# Exploring a minibinder's interface with a polyketide hydroxylase-like protein

The target is a polyketide hydroxylase-like protein from the NPAAA clade.

Target sequence: MPESSDVESSPQVPTGRRRDYIPSAQPGCRLPHMFVRVNRLSKEMVSTHDLVSGDKVEFVLIIAPVKESYHLAREAFKVAEERQVSLKVCVFWPTDSGVGLDKGSKEALSPWKNYADVDEVCSTTANWWDMCNMTNRGAILVRPDEHIAWRTISGLAGDPRAEMQRVFSSILRAH

Starting binder sequence: QKSLKEMLKEFRQLLIIEAALFRFDASDPGPPPDVYPFPPASKSFRKRLRKKIRNLRKKIRKRLQ

Structure prediction before any mutation:
Amino acid sequence: MPESSDVESSPQVPTGRRRDYIPSAQPGCRLPHMFVRVNRLSKEMVSTHDLVSGDKVEFVLIIAPVKESYHLAREAFKVAEERQVSLKVCVFWPTDSGVGLDKGSKEALSPWKNYADVDEVCSTTANWWDMCNMTNRGAILVRPDEHIAWRTISGLAGDPRAEMQRVFSSILRAH
Amino acid sequence: QKSLKEMLKEFRQLLIIEAALFRFDASDPGPPPDVYPFPPASKSFRKRLRKKIRNLRKKIRKRLQ
């Protein structure tokens, strides 16, 4: 019985792609690993995975210490509370203490207190955001099982409250 | 250590996360490309979550006796 089907294999195209480092912070991926310090006074280093896989079952939002990102985090706290899930915010400080950033203040997170300052451990090649192929106006939302649920590479153009509502509604799919 | 109110709040939160470990329904529209609600959590995470829920339920029952 002869095979009458045309054997037409279209060339697949990853040609022209020569970046060995594909962005690893996409939704669906596990959170990238990096050593960090929690609290500036702590000498103990932990993995970024330890920020998520602690004793509590909670979502984690990773931001930089910029004003726009603190406002996003505040809206994320509001939405998480409305959806009755726990949220922790981790603020990633670069090794240069954020020189030149439009820094925000933790008071923007009031009345929520479930946050931690996290210091990058010095690296000679790239900071956290560069490693993730993002800008320091980005944000990463991590599920309690260490998978990335959502991210913005460079911040939001629209209303952060509405975006967090859309994101958490999609993740929780309770209805 | 924790108040009963705090334990009930935690219990509710754990149940919400358990429910959100959503199984894929073939009739669902695909997820938005920028949000990842699937796949369901791994077997090991689901086992850990169920253990936490069971243990907390026992503590709450003991406090209500």
């Amino acid at each position: 019985m002869p095979e009458s089907s045309d054997v037409e294999s279209s060339p697949q195209v990853p040609t022209g792609r020569r970046r060995d480092y594909i962005p690893s912070a996409q939704p669906g991926c596990r959170l990238p690993h990096m050593f960090v310090r929690v609290n500036r006074l702590s000498k103990e280093m932990v993995s970024t995975h330890d920020l998520v896989s602690g004793d509590k079952v909670e979502f984690v939002l990773i931001i930089a210490p910029v004003k726009e990102s603190y406002h996003l985090a505040r809206e994320a706290f509001k939405v998480a509370e409305e959806r009755q899930v726990s949220l922790k915010v981790c603020v990633f400080w670069p090794t240069d203490s954020g020189v030149g950033l439009d820094k925000g203040s933790k008071e923007a997170l009031s009345p929520w207190k479930n946050y931690a300052d996290v210091d990058e451990v010095c690296s000679t090649t790239a900071n956290w955001w560069d490693m993730c192929n993002m800008t320091n106006r980005g944000a990463i939302l991590v599920r309690p099982d260490e998978h990335i649920a959502w991210r913005t590479i460079s911040g939001l153009a629209g209303d952060p409250r509405a975006e967090m509502q859309r994101v958490f509604s999609s993740i929780l799919r309770a209805h | 250590q924790k108040s009963l109110k705090e334990m009930l709040k935690e219990f509710r939160q754990l149940l919400i996360i358990e429910a959100a470990l959503f199984r894929f329904d073939a009739s669902d529209p695909g997820p938005p490309p920028d949000v990842y609600p699937f796949p369901p959590a791994s077997k090991s995470f689901r086992k850990r979550l169920r253990k936490k829920i069971r243990n907390l339920r026992k503590k709450i029952r003991k406090r209500l006796q």

All structures and binding effects here are computed, and confirming them would take experiments.

## The first helix and the loop that follows

Problem: Binder I17 rests against target V57 and P144, and binder V35, in the loop, against target S170. What does I17Y+V35W do?

Solution: It is predicted to diminish binding, so the starting design remains the parent, the best design so far. Y17 hydrogen-bonds to the backbone of target V57 and S86 and contacts V57, F59 and V85, while W35 only grazes target S170. Binder D34 loses its salt bridge to target R166, suggesting that the added bulk disturbs the loop.

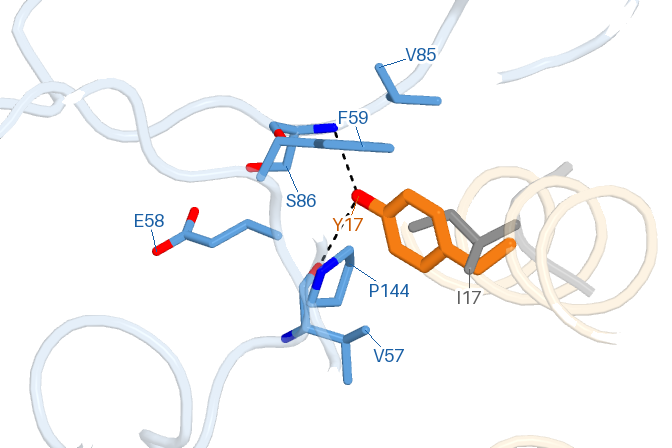
I17Y near target V57, F59, V85 and S86, with the old side chain gray, the new one orange and target residues blue. Throughout, dashed lines are the polar contacts of just the one model drawn; a bond that most other predictions lack is treated as absent in the text.

Problem: Binder Q13, in the first helix, lies against target V85 and S86, while loop residue P40 hardly reaches target R143. How does Q13T+P40D fare?

Solution: The modelled interaction gets weaker, and the binder sits differently. T13 only skims target R83, Q84 and V85, as D40 does target R30 and H147. Threonine may fit poorly here, but the shifted pose obscures the cause.

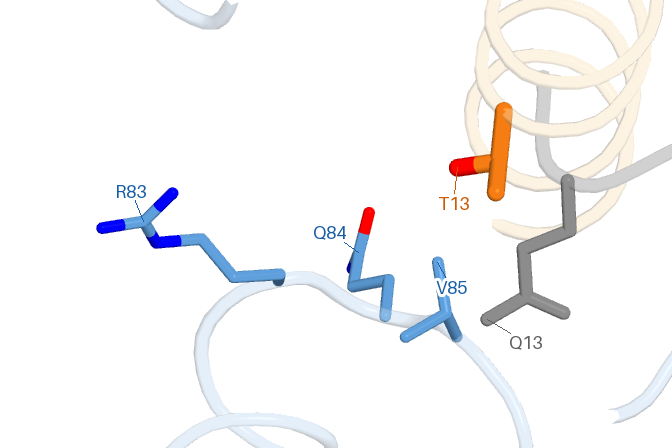
Q13T beside target R83, Q84 and V85, with the old binder laid onto the new pose.

Problem: Binder Q13 contacts target V85 and S86, and the loop backbone at P39 hydrogen-bonds to target R143. What follows from Q13N+P39I?

Solution: The modelled interface improves, and this mutant becomes the parent. N13 keeps both contacts and adds hydrogen bonds to the backbone of target V57 and S86, while I39 retains the bond to R143. Binder I16 now meets target L172, and binder I17 meets target F59. The shorter amide seems well placed to pair with the backbone, though I39 may also contribute.

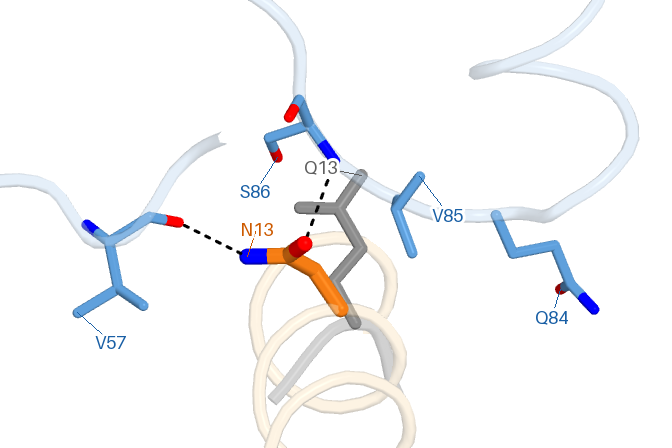
Q13N among target V57, Q84, V85 and S86.

Problem: Binder N13 bonds to the backbone of target V57 and S86, and A20, further along the helix, touches target L172. What is the effect of N13T+A20M?

Solution: The pair is predicted to be very harmful. T13 loses both hydrogen bonds and scarcely reaches target S86. M20 meets target F59, which binder I17 no longer touches. Both the missing bonds and crowding by methionine could matter.

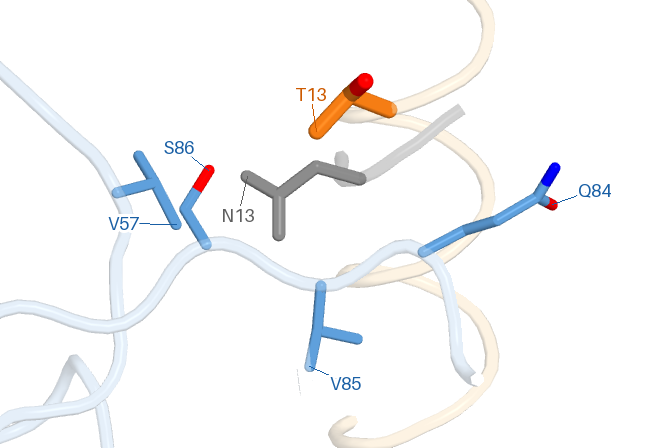
N13T with target V57, Q84, V85 and S86.

Problem: Binder I16, in the helix, nestles against target Q84, V85 and L172, while loop residue D28 forms a salt bridge with target R173. What happens with I16Q+D28S?

Solution: Predicted binding is about the same, and the parent stays. Q16 touches target V85 and hydrogen-bonds to the backbone of target R83, while S28 has no lasting contact. The new bond may offset the losses, or the lost contacts may count for little.

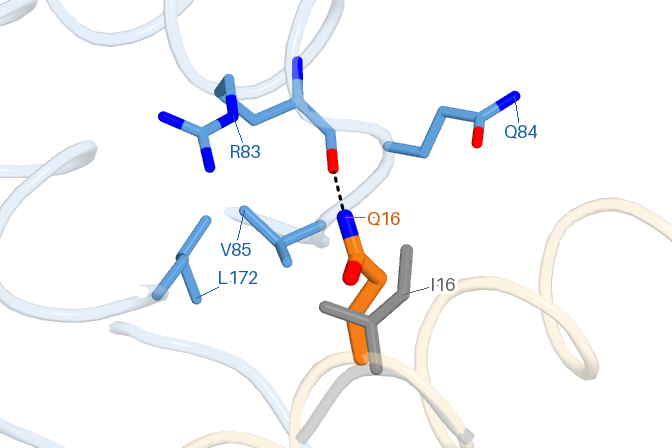
I16Q beside target R83, Q84, V85 and L172.

Problem: Binder N13 bonds to target V57 and S86, whereas loop residue P32 merely brushes target R166 and S170. How does N13P+P32L compare with the parent?

Solution: The modelled interface deteriorates. P13 lies against target Q84 and V85 without the hydrogen bonds, and L32 finds no stable partner. Proline cannot donate a hydrogen bond and tends to distort helices, which may explain the loss.

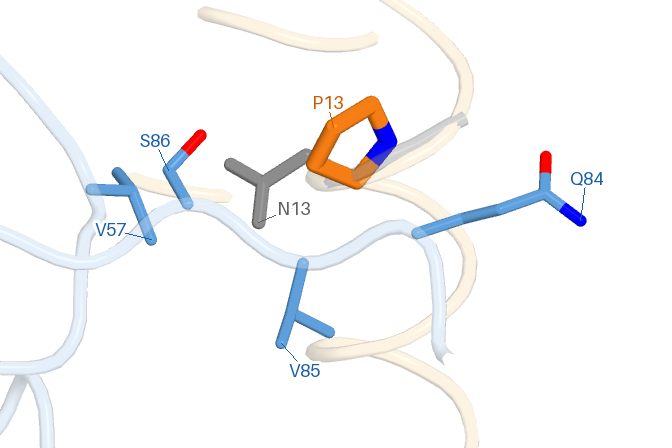
N13P near target V57, Q84, V85 and S86.

Problem: Binder I16 contacts target Q84, V85 and L172, and binder I39 bonds through its backbone to target R143. What does I16K+I39L change?

Solution: It is predicted to be harmless but brings no gain, so it is not carried forward. K16 lies along target R83, Q84 and V85, and L39 keeps the backbone bond. Lysine's long carbon chain probably replaces some of isoleucine's packing.

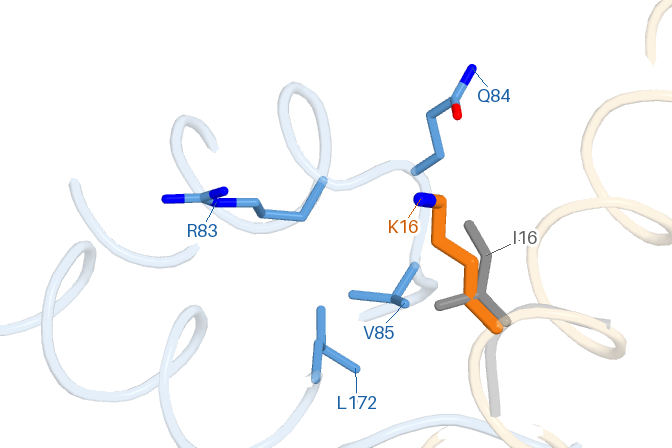
I16K alongside target R83, Q84, V85 and L172.

Problem: With binder I16 against target Q84, V85 and L172, and binder V35 against target S170, what comes of I16Y+V35I?

Solution: This mutant is predicted to diminish binding. Y16 keeps only target V85, although I35 touches target V167 as well as S170. A rigid ring may suit position 16 less than flexible glutamine or lysine, or the larger residue at 35 may carry a cost.

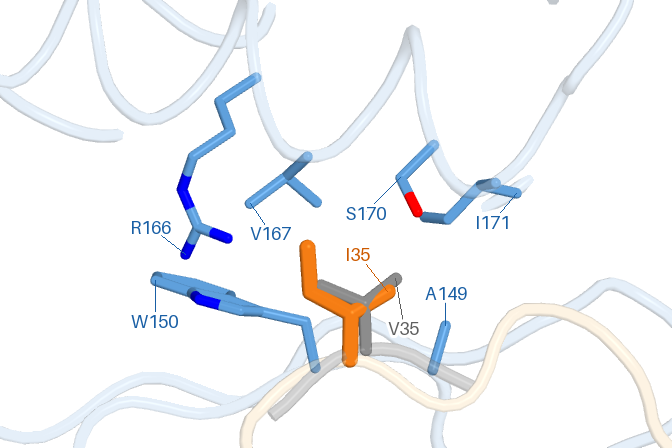
V35I near target W150, R166, V167 and S170.

Problem: Binder N13 bonds to target V57 and S86, and binder D28 both touches target R173 and pairs with its charge. Where does N13F+D28E lead?

Solution: The modelled interaction gets much weaker. F13 spreads over target V57, E58, F59, V85 and S86 but lacks the hydrogen bonds, and binder I16 loses target V85. Since E28 preserves the salt bridge, the likelier cause is a bulky ring covering polar backbone groups that it cannot satisfy.

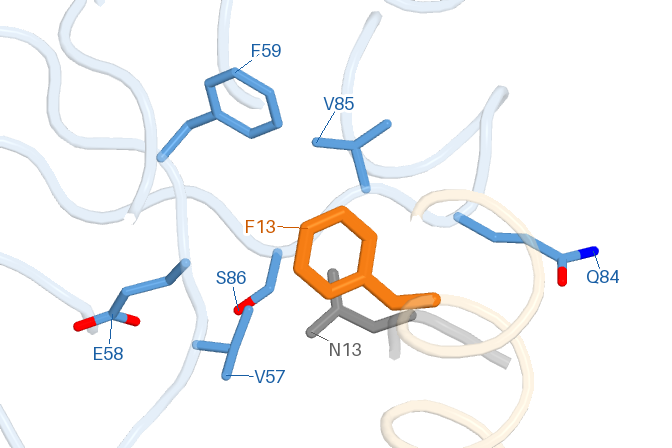
N13F among target V57, E58, F59, V85 and S86.

## The loop along the target's strand and helix

Problem: In the binder's loop, F24 has no lasting target contact, while Y36 touches target P27, G28 and A149 and pairs backbone to backbone with A149. What does F24A+Y36A do?

Solution: It is predicted to boost binding and becomes the parent. A36 keeps the backbone bond and the contacts with target P27 and A149, and binder D34 now touches target W150. The tyrosine ring appears dispensable. Smaller side chains may let the loop settle, but neither substitution can be credited alone.

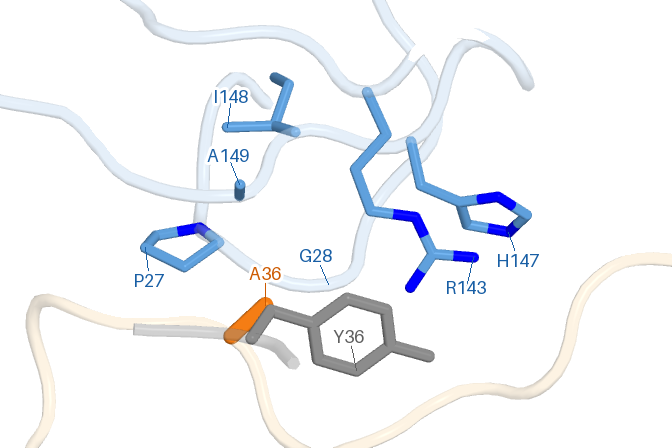
Y36A beside target P27, G28, H147 and A149.

Problem: Binder A19, in the first helix, makes no persistent target contact. Loop residue D34 touches target W150 and forms a salt bridge with target R166, but lies near the like charge of target E163. How does A19R+D34N fare?

Solution: The pair is predicted to be helpful and is carried forward. R19 has no stable target partner, and N34 only skims target P27, A149, W150 and R151. The backbone of binder P33 gains a hydrogen bond to target R166, and binder R23 no longer presses against the like-charged target R173. Relief of both repulsions plausibly outweighs the lost salt bridge.

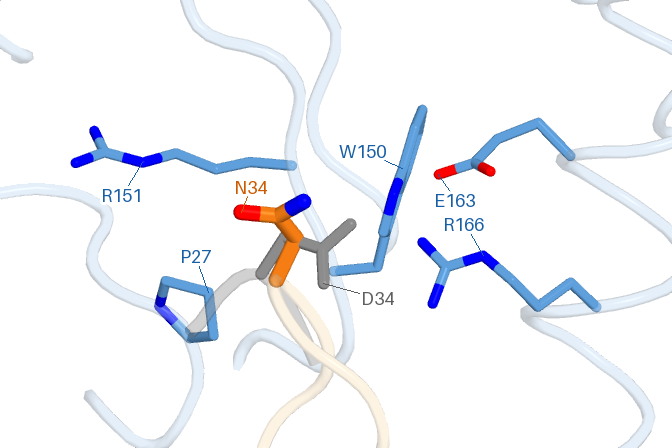
D34N with target W150, R151, E163 and R166.

Problem: Binder D28 makes a salt bridge with target R173, and the backbone of binder P33 bonds to target R166. What results from D28E+P33A?

Solution: The modelled interaction holds about level, and the parent is retained. E28 just brushes target S170 and R173, A33 keeps the backbone bond, and binder V35 gains contact with target V167. As with serine at 28, losing the salt bridge seems tolerable.

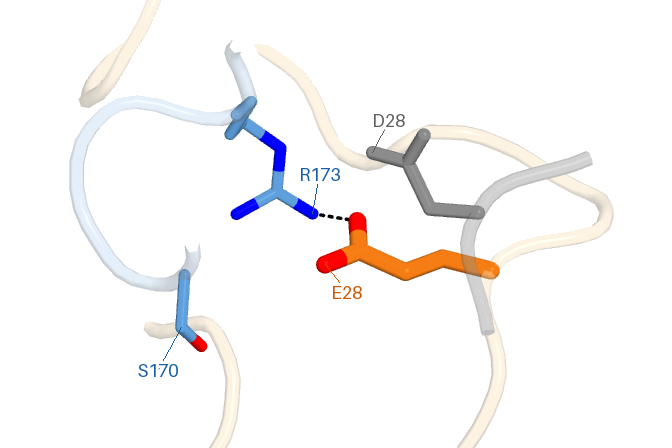
D28E near target S170 and R173.

## The two helices and the loop between them

Problem: Binder N13 bonds to target V57 and S86, while F45, in the second helix, rests on target P144 and D145. What happens with N13L+F45I?

Solution: The modelled interface deteriorates sharply, and the binder cannot be placed reliably, so the new contacts are unknown. Leucine is close to asparagine in size but lacks its amide, which fits the earlier losses at 13. Removing the ring at 45 may also hurt.

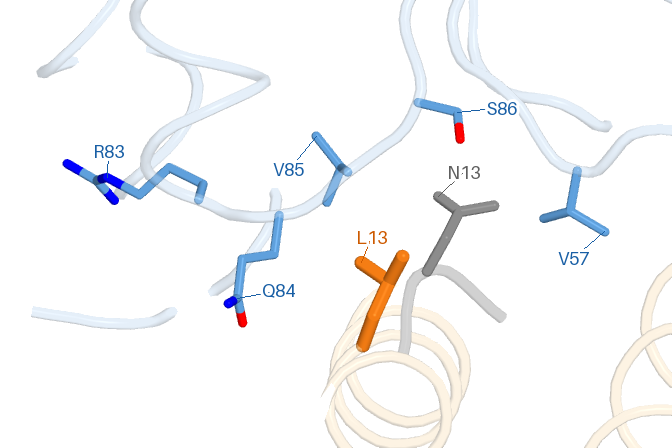
N13L with target V57, Q84, V85 and S86.

Problem: Neither A26 nor P31 in the binder's loop stays in contact with the target. What is the effect of A26P+P31A?

Solution: It is predicted to be harmless, with no advantage over the parent, which stays. Neither new residue engages the target, so these positions probably matter little to the interface.

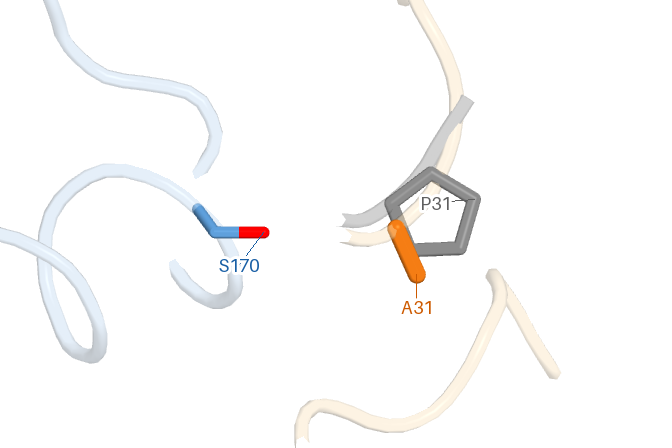
P31A shown with target S170.

Problem: Binder N34 and V35 both lightly touch target P27, A149 and W150, and V35 also skims the target helix around S170. How does N34F+V35I compare?

Solution: It is predicted to be harmful. F34 remains loosely engaged, while I35 settles against target R166, V167 and S170. These contacts do not explain the decline.

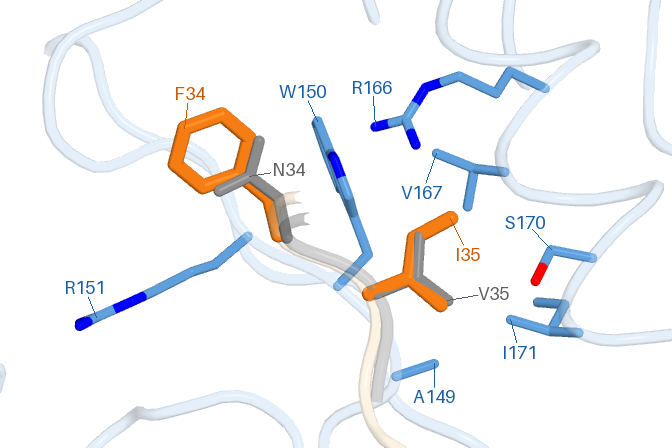
N34F+V35I near target W150, R151, R166, V167 and S170.

Problem: In the binder's first helix, R12 leans on target Q84, and I17 on target V57, F59 and P144. What does R12I+I17V do?

Solution: Predicted binding is essentially unchanged, and the parent stays. I12 still meets target Q84, while V17 keeps target V57 and P144 but loses F59. Neither that contact nor the charge at 12 appears essential.

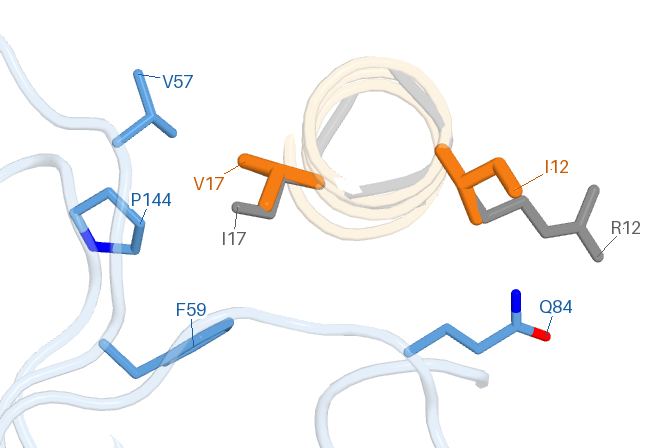
R12I+I17V beside target V57, F59, Q84 and P144.

## The interface as a whole

The best design combines Q13N+P39I, F24A+Y36A and A19R+D34N. It is predicted to bind far better than the starting design, and its interface is modelled with confidence.

Final binder sequence: QKSLKEMLKEFRNLLIIERALFRADASDPGPPPNVAPFIPASKSFRKRLRKKIRNLRKKIRKRLQ

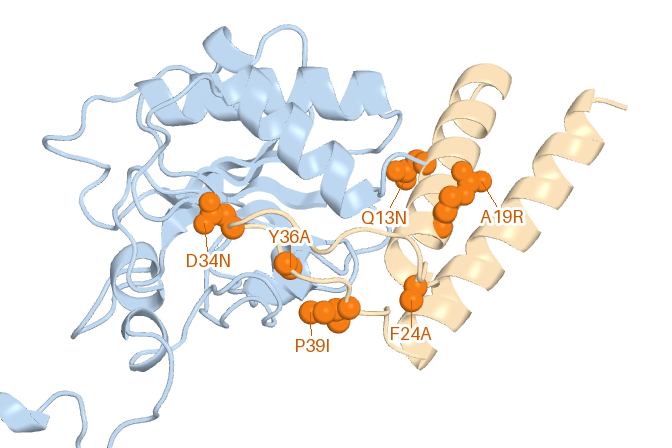
The final complex, with the target pale blue, the binder pale orange and side chains that differ from the start as orange spheres.

The predictions favor asparagine at binder position 13, hydrogen-bonded to the backbone of target V57 and S86. Mutants with threonine, proline, phenylalanine or leucine there all fare worse, although each carries a second substitution. Around it, they favor modest nonpolar side chains: binder L14, I16, I17 and A20 cover target V57, F59, V85, P144 and L172. Glutamine or lysine at 16 and valine at 17 appear acceptable. The second helix adds binder F45 against target P144 and D145, and binder L49 and K52 against target V57.

In the loop, the predictions favor backbone hydrogen bonds from binder positions 33, 36 and 39 to target R166, A149 and R143, respectively. Alanine suffices at 36, isoleucine or leucine suits 39, and a small neutral amide at 34 avoids a like charge near target E163. They disfavor the mutants with aromatic rings at 13, 16, 17 or 34, methionine at 20, or isoleucine or tryptophan at 35, even where these add contacts.